Researcher: The target is a gamma-glutamylcyclotransferase family protein from Planctomycetaceae.

Target sequence: MNVQPTSVFVYGTLMRGDCRHRVLAGQAFLGEARTVSRYRMFDIGSYPGLVESDDGLRIEGEVYRVDKDCLRMLDQVEGVDHGLYARRRIHLEAPFATQPVEGYLYLRSTQGLKDCGKRWHGASRSETWAGGPPPAPPATM

Starting binder: EKFSEKSVKLFLNFLREEAKILRERTEKGEVSEELLAQYELVINNLKFLRKQVEDNKDASKYIDSFIKLVEEEYERAKKRLQ

The two are predicted to dock like this:
Amino acid sequence: MNVQPTSVFVYGTLMRGDCRHRVLAGQAFLGEARTVSRYRMFDIGSYPGLVESDDGLRIEGEVYRVDKDCLRMLDQVEGVDHGLYARRRIHLEAPFATQPVEGYLYLRSTQGLKDCGKRWHGASRSETWAGGPPPAPPATM
Amino acid sequence: EKFSEKSVKLFLNFLREEAKILRERTEKGEVSEELLAQYELVINNLKFLRKQVEDNKDASKYIDSFIKLVEEEYERAKKRLQ
């Protein structure tokens, strides 16, 4: 039998309409979600970082069910092996409150970074990439 | 366990788009430590993908060339920040 896929909460550039969403192509969108009030989100520059905080906010985002390859891609995209983010259980409000959902917590210092509030402002519903990727080279894979 | 062929193509296309955006930001003069970290991440991800396709000679050659290109762009961006 197939290994049960992982549910992942995304809150930044992986959301629909944002610049990295394509990595989730073909994965199941389970719905919009909001964290419990124990997180804060900071602007790293071109992407946000989520951290745990005692005086946190309810961070808005999306939940996807992803297969094993996609989860490994996400870990690479988020730099898990290089200590940029760590994949951890994220505590969400209903309807995702009772199921395990993971997400990426930012591991570097947030000192001096701008607080993004409850929602990443780069989460446009329009496509970010008007021209698409460059052509693949000939005679590849 | 190795990526499926579909996942390799997806990730490679994703990394090509990432590299294009980083180059565009560099050309606009929007260089920062965050941009340099993103270049480093793309390079590391290409190296990860290189291992996923190590048994495919054509894919390996393509990715090796791509890494070299991104590394050259990264060095130019690094100079602009300094």

Modeller: Every structure and binding outcome here is computed from modelled complexes, not measured.

Researcher: In the first trial, would F14W/E18K make a stronger or a weaker candidate?

Modeller: Much weaker, the predictions suggest. In the starting design, the first parent, helix 1 sets Phe14 against the target's Arg20, Val23 and Val77, and Glu18 pairs with that arginine. The variant cannot be placed reliably. Lysine may repel the arginine, or tryptophan may be too bulky.

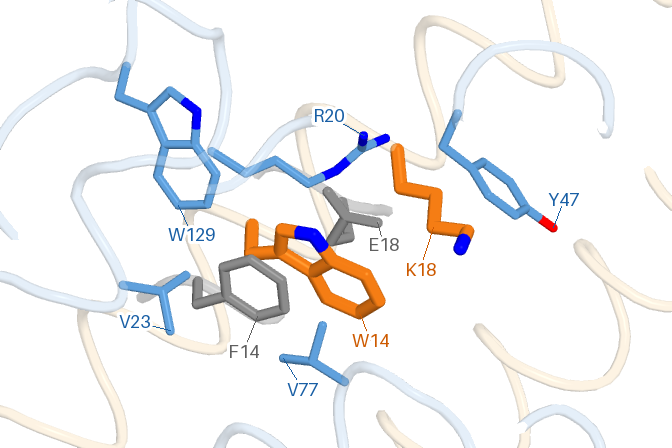
F14W/E18K near target Arg20, Val23 and Val77, with old side chains gray, new ones orange and target residues blue. Here and below, any dashes link polar atoms that lie close in one sampled model; the text goes by what most predictions agree on, which may be fewer bonds.

Researcher: Assess whether R25S/E34W damages binding.

Modeller: It does; predicted binding suffers badly. Ser25 gives up a faint touch on target Ser46. In helix 2, Trp34 still leans on target Tyr47 but trades Glu34's hydrogen bond with Ser46 for one to the Gly45 backbone. Binder Gln38 loses Tyr47, perhaps crowded out by the ring.

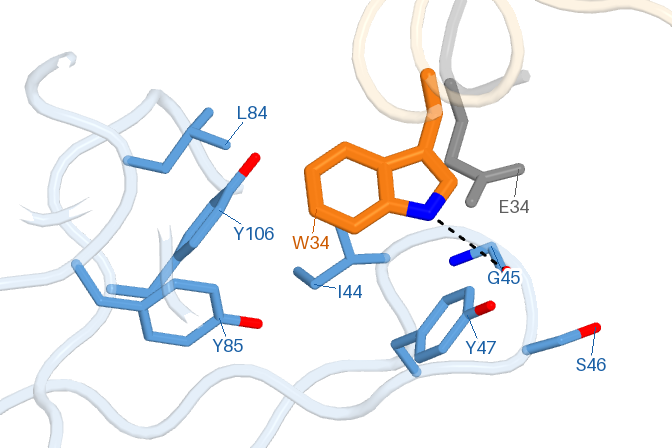
E34W beside target Gly45, Ser46 and Tyr47.

Researcher: With R16L/E17D, is binding tightened or loosened?

Modeller: Neither, as modelled. Leu16 keeps Arg16's contact with target Pro134 but cannot hydrogen-bond to its backbone, while Asp17 gains a salt bridge with target Arg22. These may offset each other.

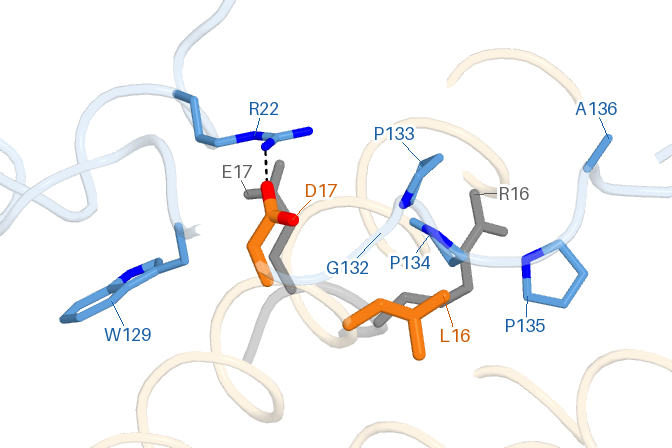
R16L/E17D near target Arg22 and Pro134.

Researcher: Judge S7Y/R16M/Q52E: does binding drop?

Modeller: Yes, it is predicted to drop sharply. Ser7, early in helix 1, hydrogen-bonds to target Asp69; the longer Tyr7 bonds to the target's Gln27 and Asp67 instead. Met16 leaves target Pro134, and Glu52 pairs with target Arg72. Since position 16 has just tolerated leucine, I suspect the tyrosine.

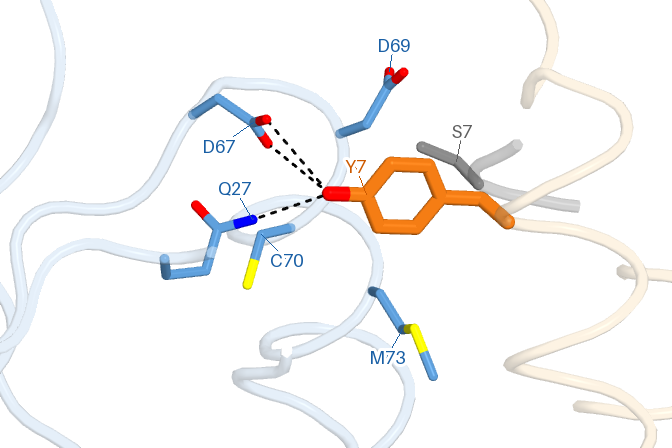
S7Y among target Gln27, Asp67, Asp69 and Met73.

Researcher: Suppose F3Y/E18L/R25K were introduced. What would happen to binding?

Modeller: It is expected to weaken greatly, with no dependable arrangement of the complex. The parent's Phe3, in the opening loop, rests against target Asp69, Arg72 and Met73, while its Arg25 is peripheral. Leu18 cannot form a salt bridge with target Arg20, a plausible cause, though Tyr3's added hydroxyl could also matter.

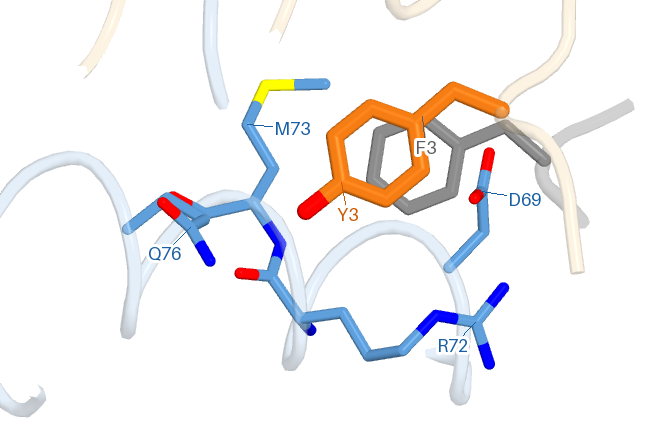
F3Y by target Asp69, Arg72 and Met73.

Researcher: Verdict on L12Q/E18D?

Modeller: Strongly detrimental in the prediction. Asp18 keeps the salt bridge with target Arg20 but loses Glu18's packing there. Gln12 drops a marginal contact with target Met141, and binder Glu34 loses its bond to target Ser46. Side-chain length may matter at 18, or polar glutamine may unsettle helix 1.

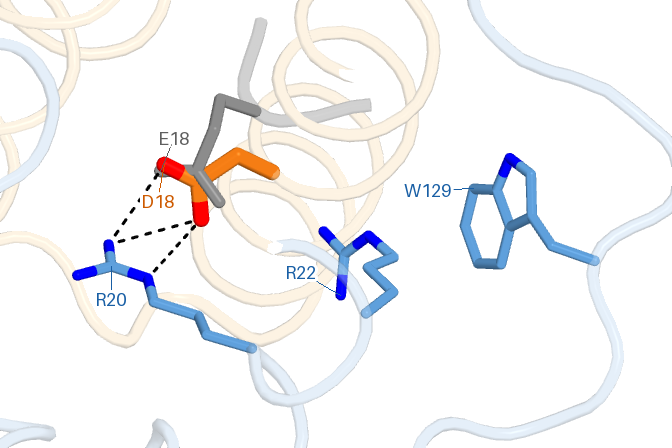
E18D near target Arg20 and Arg22.

Researcher: Would E1P/E5D/E18H be a stronger or a weaker candidate?

Modeller: Far weaker, going by the model. Pro1 retains the backbone bond to target Arg72, Asp5 settles against target Met141, and His18 exchanges the salt bridge for hydrogen bonds to target Arg20 and Ser46. The binder moves, and its Ser4 and Ser7 lose bonds to target Asp69, which the new contacts apparently cannot repay.

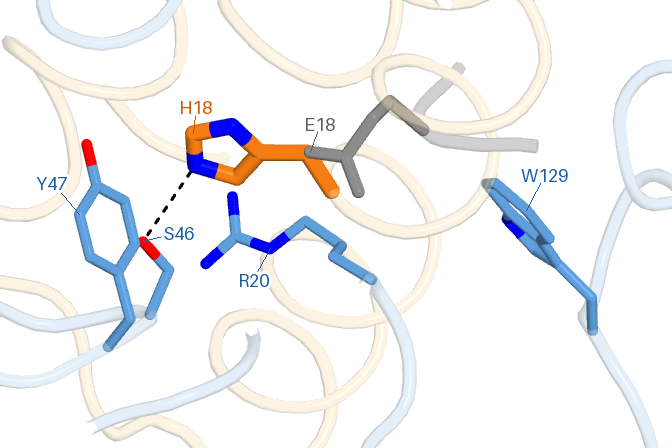
E18H beside target Arg20, Ser46 and Tyr47.

Researcher: Assess whether F14Y/K20R/I21R damages binding.

Modeller: It doesn't; predicted binding improves, and this becomes the parent. Tyr14 preserves the ring's contacts with target Arg20, Val23 and Val77 and adds a hydrogen bond to that arginine. The binder's own Arg20 has no lasting contact, and its Arg21 only brushes target Cys19. Tyrosine is the likeliest contributor, though it is not tested alone.

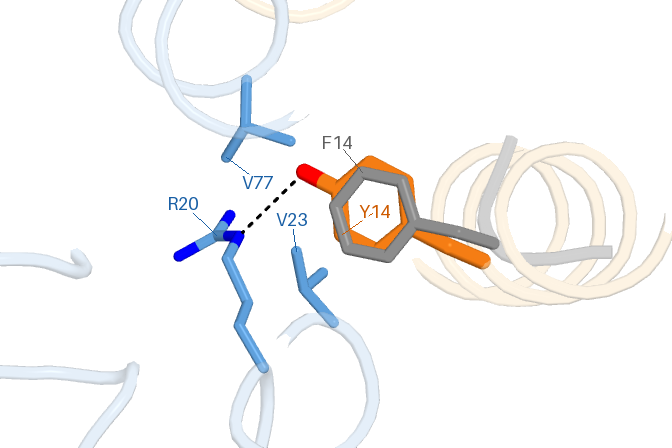
F14Y against target Arg20, Val23 and Val77.

Researcher: With R16E/E34Q/N45Q, is binding tightened or loosened?

Modeller: Greatly loosened, the model suggests. Position 16 is off the target in both designs. Gln34 loses Glu34's hold on target Gly45, Ser46 and Tyr47, while Gln45 bonds to the backbone of target Gln76 and Val77. The binder repositions, and its Tyr14 and Gln38 lose hydrogen bonds to target Arg20, which may explain the decline.

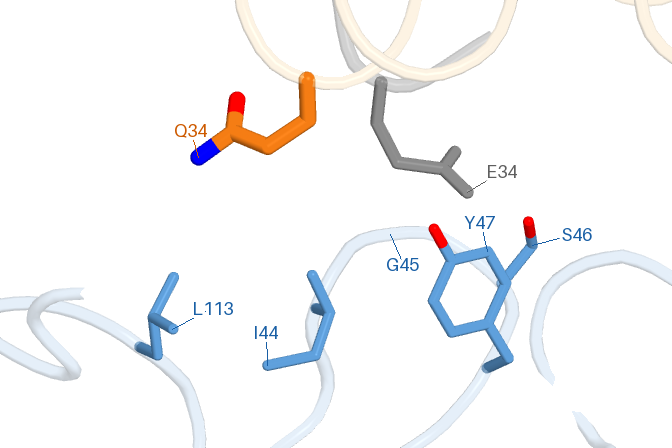
E34Q near target Ile44, Ser46 and Tyr47.

Researcher: Judge S7D/R20E: does binding drop?

Modeller: Yes, predicted binding falls steeply. Asp7 puts a negative charge where serine bonded to the target's acidic Asp69, and repulsion may be why the binder relocates. Asp7 pairs with target Arg22 instead, Glu20 meets target Trp129, and the opening loop leaves target Arg72.

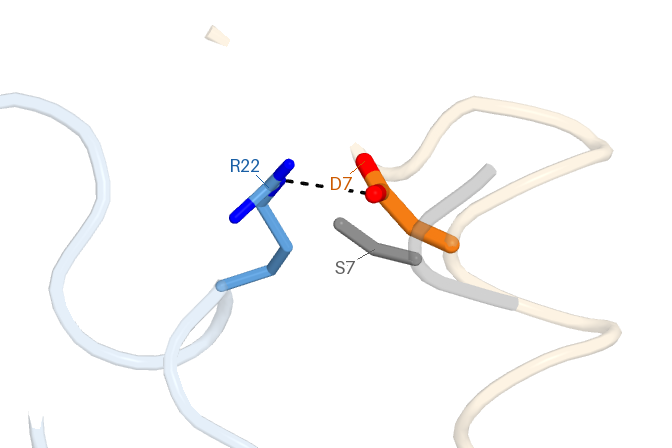
S7D with target Arg22, the old binder overlaid on the new pose.

Researcher: Suppose R16E/E24A/R25K were introduced. What then?

Modeller: Probably little change in predicted binding. Positions 16 and 24 stay clear of the target, and Lys25 skims target Ser46 as arginine did. That makes R16E and R25K less likely culprits in their earlier trials.

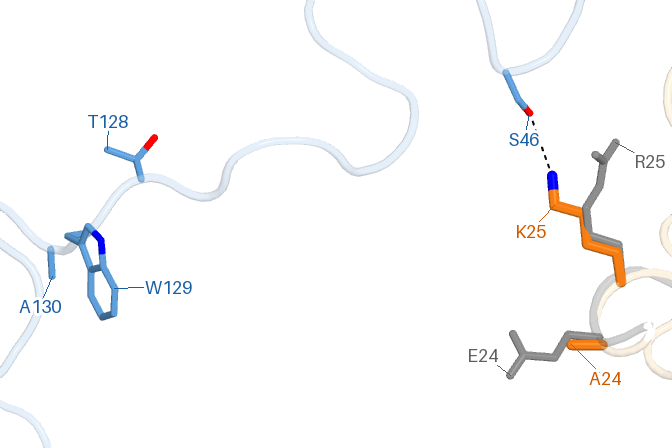
R25K and E24A near target Ser46 and Trp129.

Researcher: Verdict on R25V/F48W?

Modeller: Neutral, as computed. Val25 sheds the faint contact with target Ser46. In helix 2, Trp48 covers target Gln76 as phenylalanine did and also reaches Arg72, so there seems to be room for a larger ring, without evident reward.

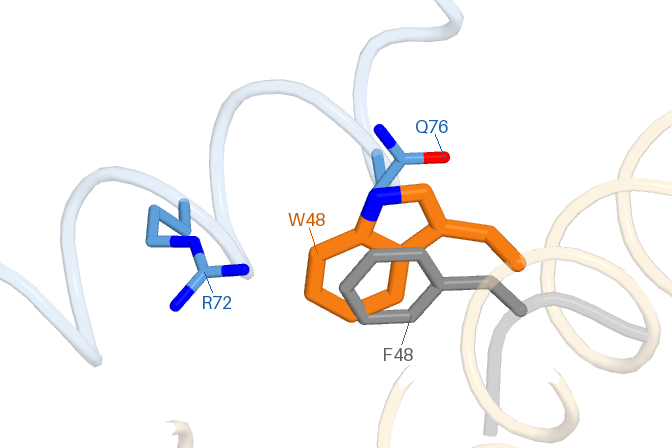
F48W against target Arg72 and Gln76.

Researcher: Would F11Q/R20K be a stronger or a weaker candidate?

Modeller: Much weaker by prediction, with no trustworthy placement. Lys20 merely restores the starting residue, so suspicion falls on Gln11. The parent's Phe11 lies against target Met73 and Gln76, and a polar amide is probably a poor substitute for that hydrophobic ring.

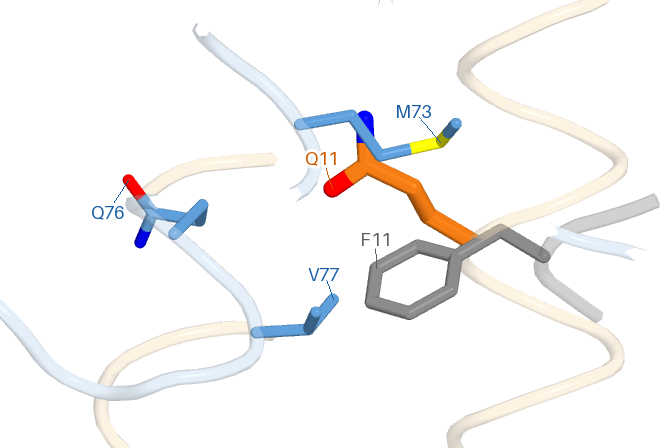
F11Q near target Met73, Gln76 and Val77.

Researcher: Assess whether E34R/N44G damages binding.

Modeller: It doesn't; predicted binding is stable. Arg34 moves from target Gly45, Ser46 and Tyr47 to Ile44 and Leu113, and Gly44 forfeits the hydrogen bond to target His82. Neither original side chain looks indispensable; arginine's long chain may supply compensating packing.

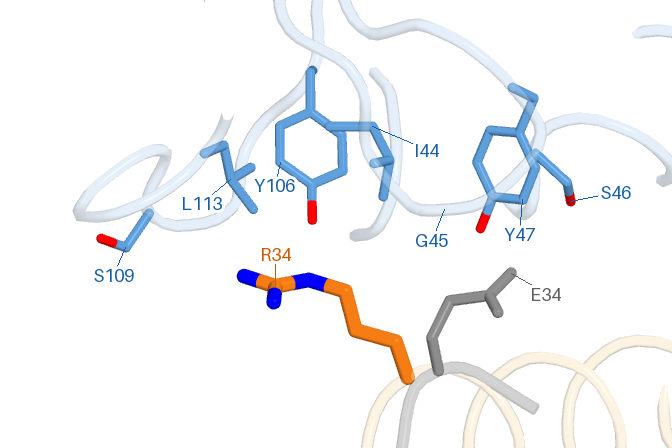
E34R near target Ile44, Tyr47 and Leu113.

Researcher: With L41K/Y62L, is binding tightened or loosened?

Modeller: Loosened a great deal, as modelled. Leu41, in helix 2, lightly borders target Val77 and Leu84, whereas Lys41 meets target Met141 in a displaced complex. Position 62, in helix 3, has no persistent contact in either design. A charge may be unwelcome beside those nonpolar residues, or the binder's fold may suffer.

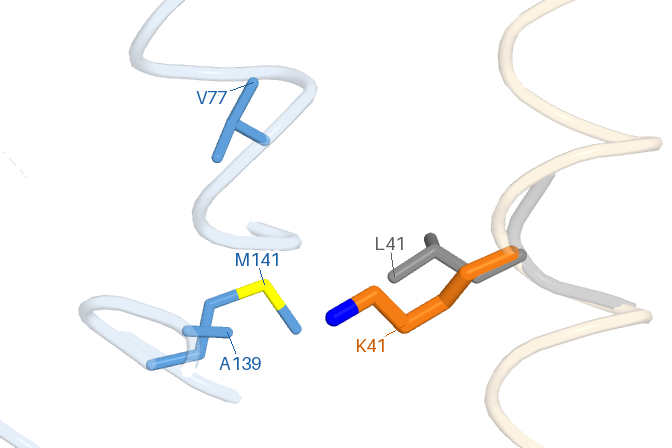
L41K with target Val77 and Met141, the old binder overlaid on the new pose.

Researcher: Judge Y14R/I63F: does binding drop?

Modeller: Yes, a large drop is predicted, and the binder's placement becomes uncertain. Arg14 brings a positive charge where the ring met target Arg20, Val23 and Val77, probably a poor match. The parent's Ile63 is off the interface, though phenylalanine there could disturb the fold.

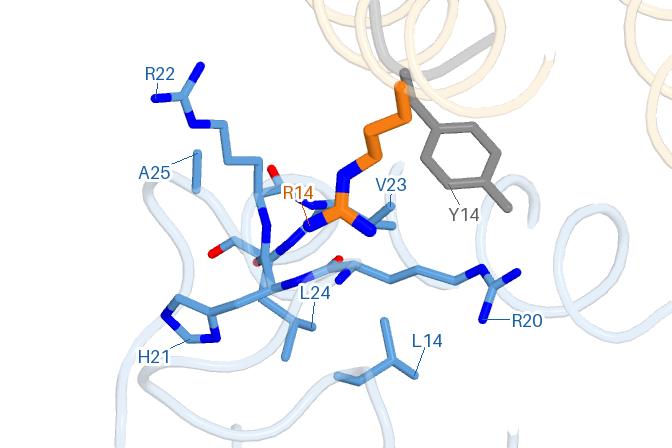
Y14R overlaid on the parent's pose, near target Arg20, Arg22 and Val23.

Researcher: Suppose N13G/E24Y were introduced. What would happen?

Modeller: Binding is expected to improve, making this the parent. Neither old residue held the target. Now Tyr24 lies against target Glu127, and Gly13 just reaches target Arg22. Binder Tyr14 and Glu17 close onto Arg22, although Tyr14 loses its bond to target Arg20. Glycine may make room while tyrosine extends the interface, but their effects cannot be separated.

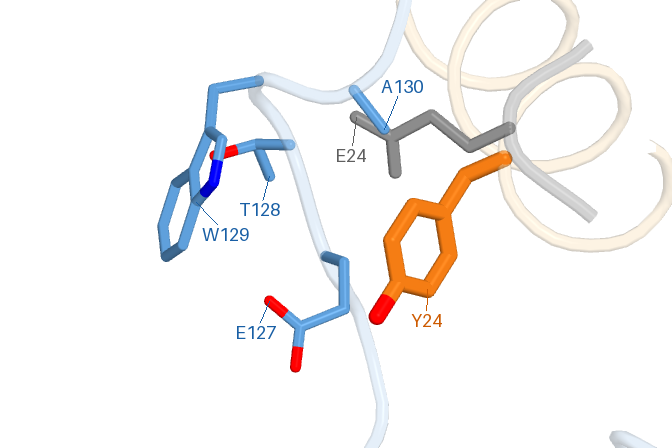
E24Y beside target Glu127 and Trp129.

Researcher: Verdict on E17D/S60A?

Modeller: Neutral in the prediction. The shorter Asp17 loses packing against target Arg22 but keeps the salt bridge, so either acid seems to serve. Position 60 stays away from the target.

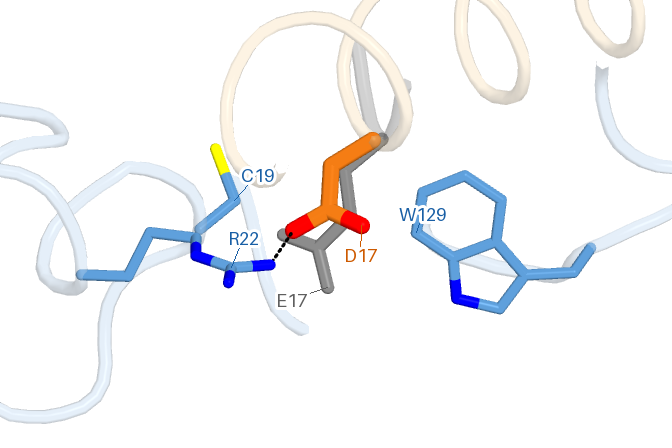
E17D near target Cys19 and Arg22.

Researcher: Would F3L/K9Q be a stronger or a weaker candidate?

Modeller: Neither; it is predicted to be equivalent. Leu3 covers target Asp69, Arg72 and Met73 as phenylalanine did, suggesting that a ring is unnecessary. Gln9 loses Lys9's packing and backbone bond at target Met141 without apparent cost.

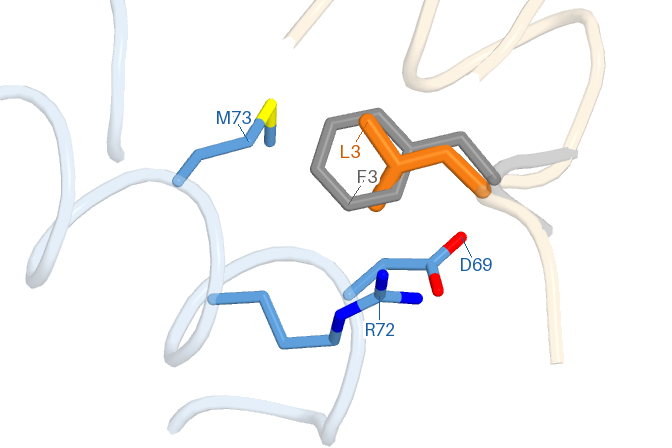
F3L against target Asp69, Arg72 and Met73, the old binder overlaid on the new pose.

Researcher: Which design is best overall?

Modeller: The one carrying F14Y/K20R/I21R and N13G/E24Y, which is predicted to bind better than the starting design, with a confidently modelled interface.

Final binder: EKFSEKSVKLFLGYLREEARRLRYRTEKGEVSEELLAQYELVINNLKFLRKQVEDNKDASKYIDSFIKLVEEEYERAKKRLQ

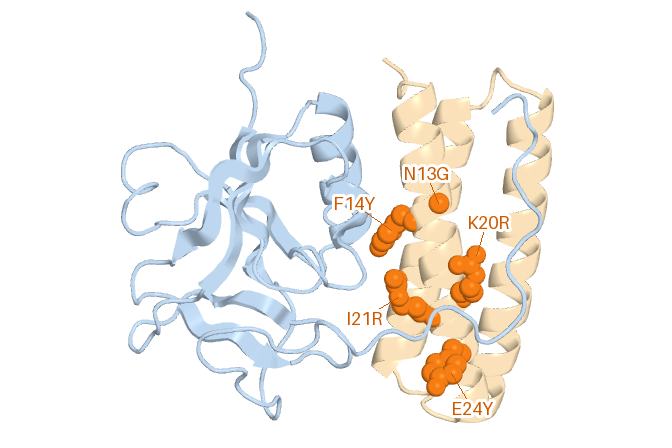
The final complex, with the target pale blue, the binder pale orange and side chains that differ from the start as orange spheres.

Researcher: What does this target want from a binder?

Modeller: The predictions favor an interface centred on helix 1, though every lesson is inferred from combined replacements. They favor hydrophobic side chains around target Met73: phenylalanine or leucine at binder position 3, and phenylalanine at 11. Small, neutral Ser7 suits target Asp69, and Tyr14 suits the patch of target Arg20, Val23 and Val77. Acids suit the target's arginines: Glu18 for Arg20, and glutamate or aspartate at 17 for Arg22. Gly13 with Tyr24 is favored as a pair.

Binder positions 16 and 25 look tolerant, 48 accepts a larger ring, and 34 gives mixed results. The predictions argue against bulk or negative charge at 7, glutamine at 11, tryptophan or arginine at 14, lysine at 41, and all the replacements tried for Glu18.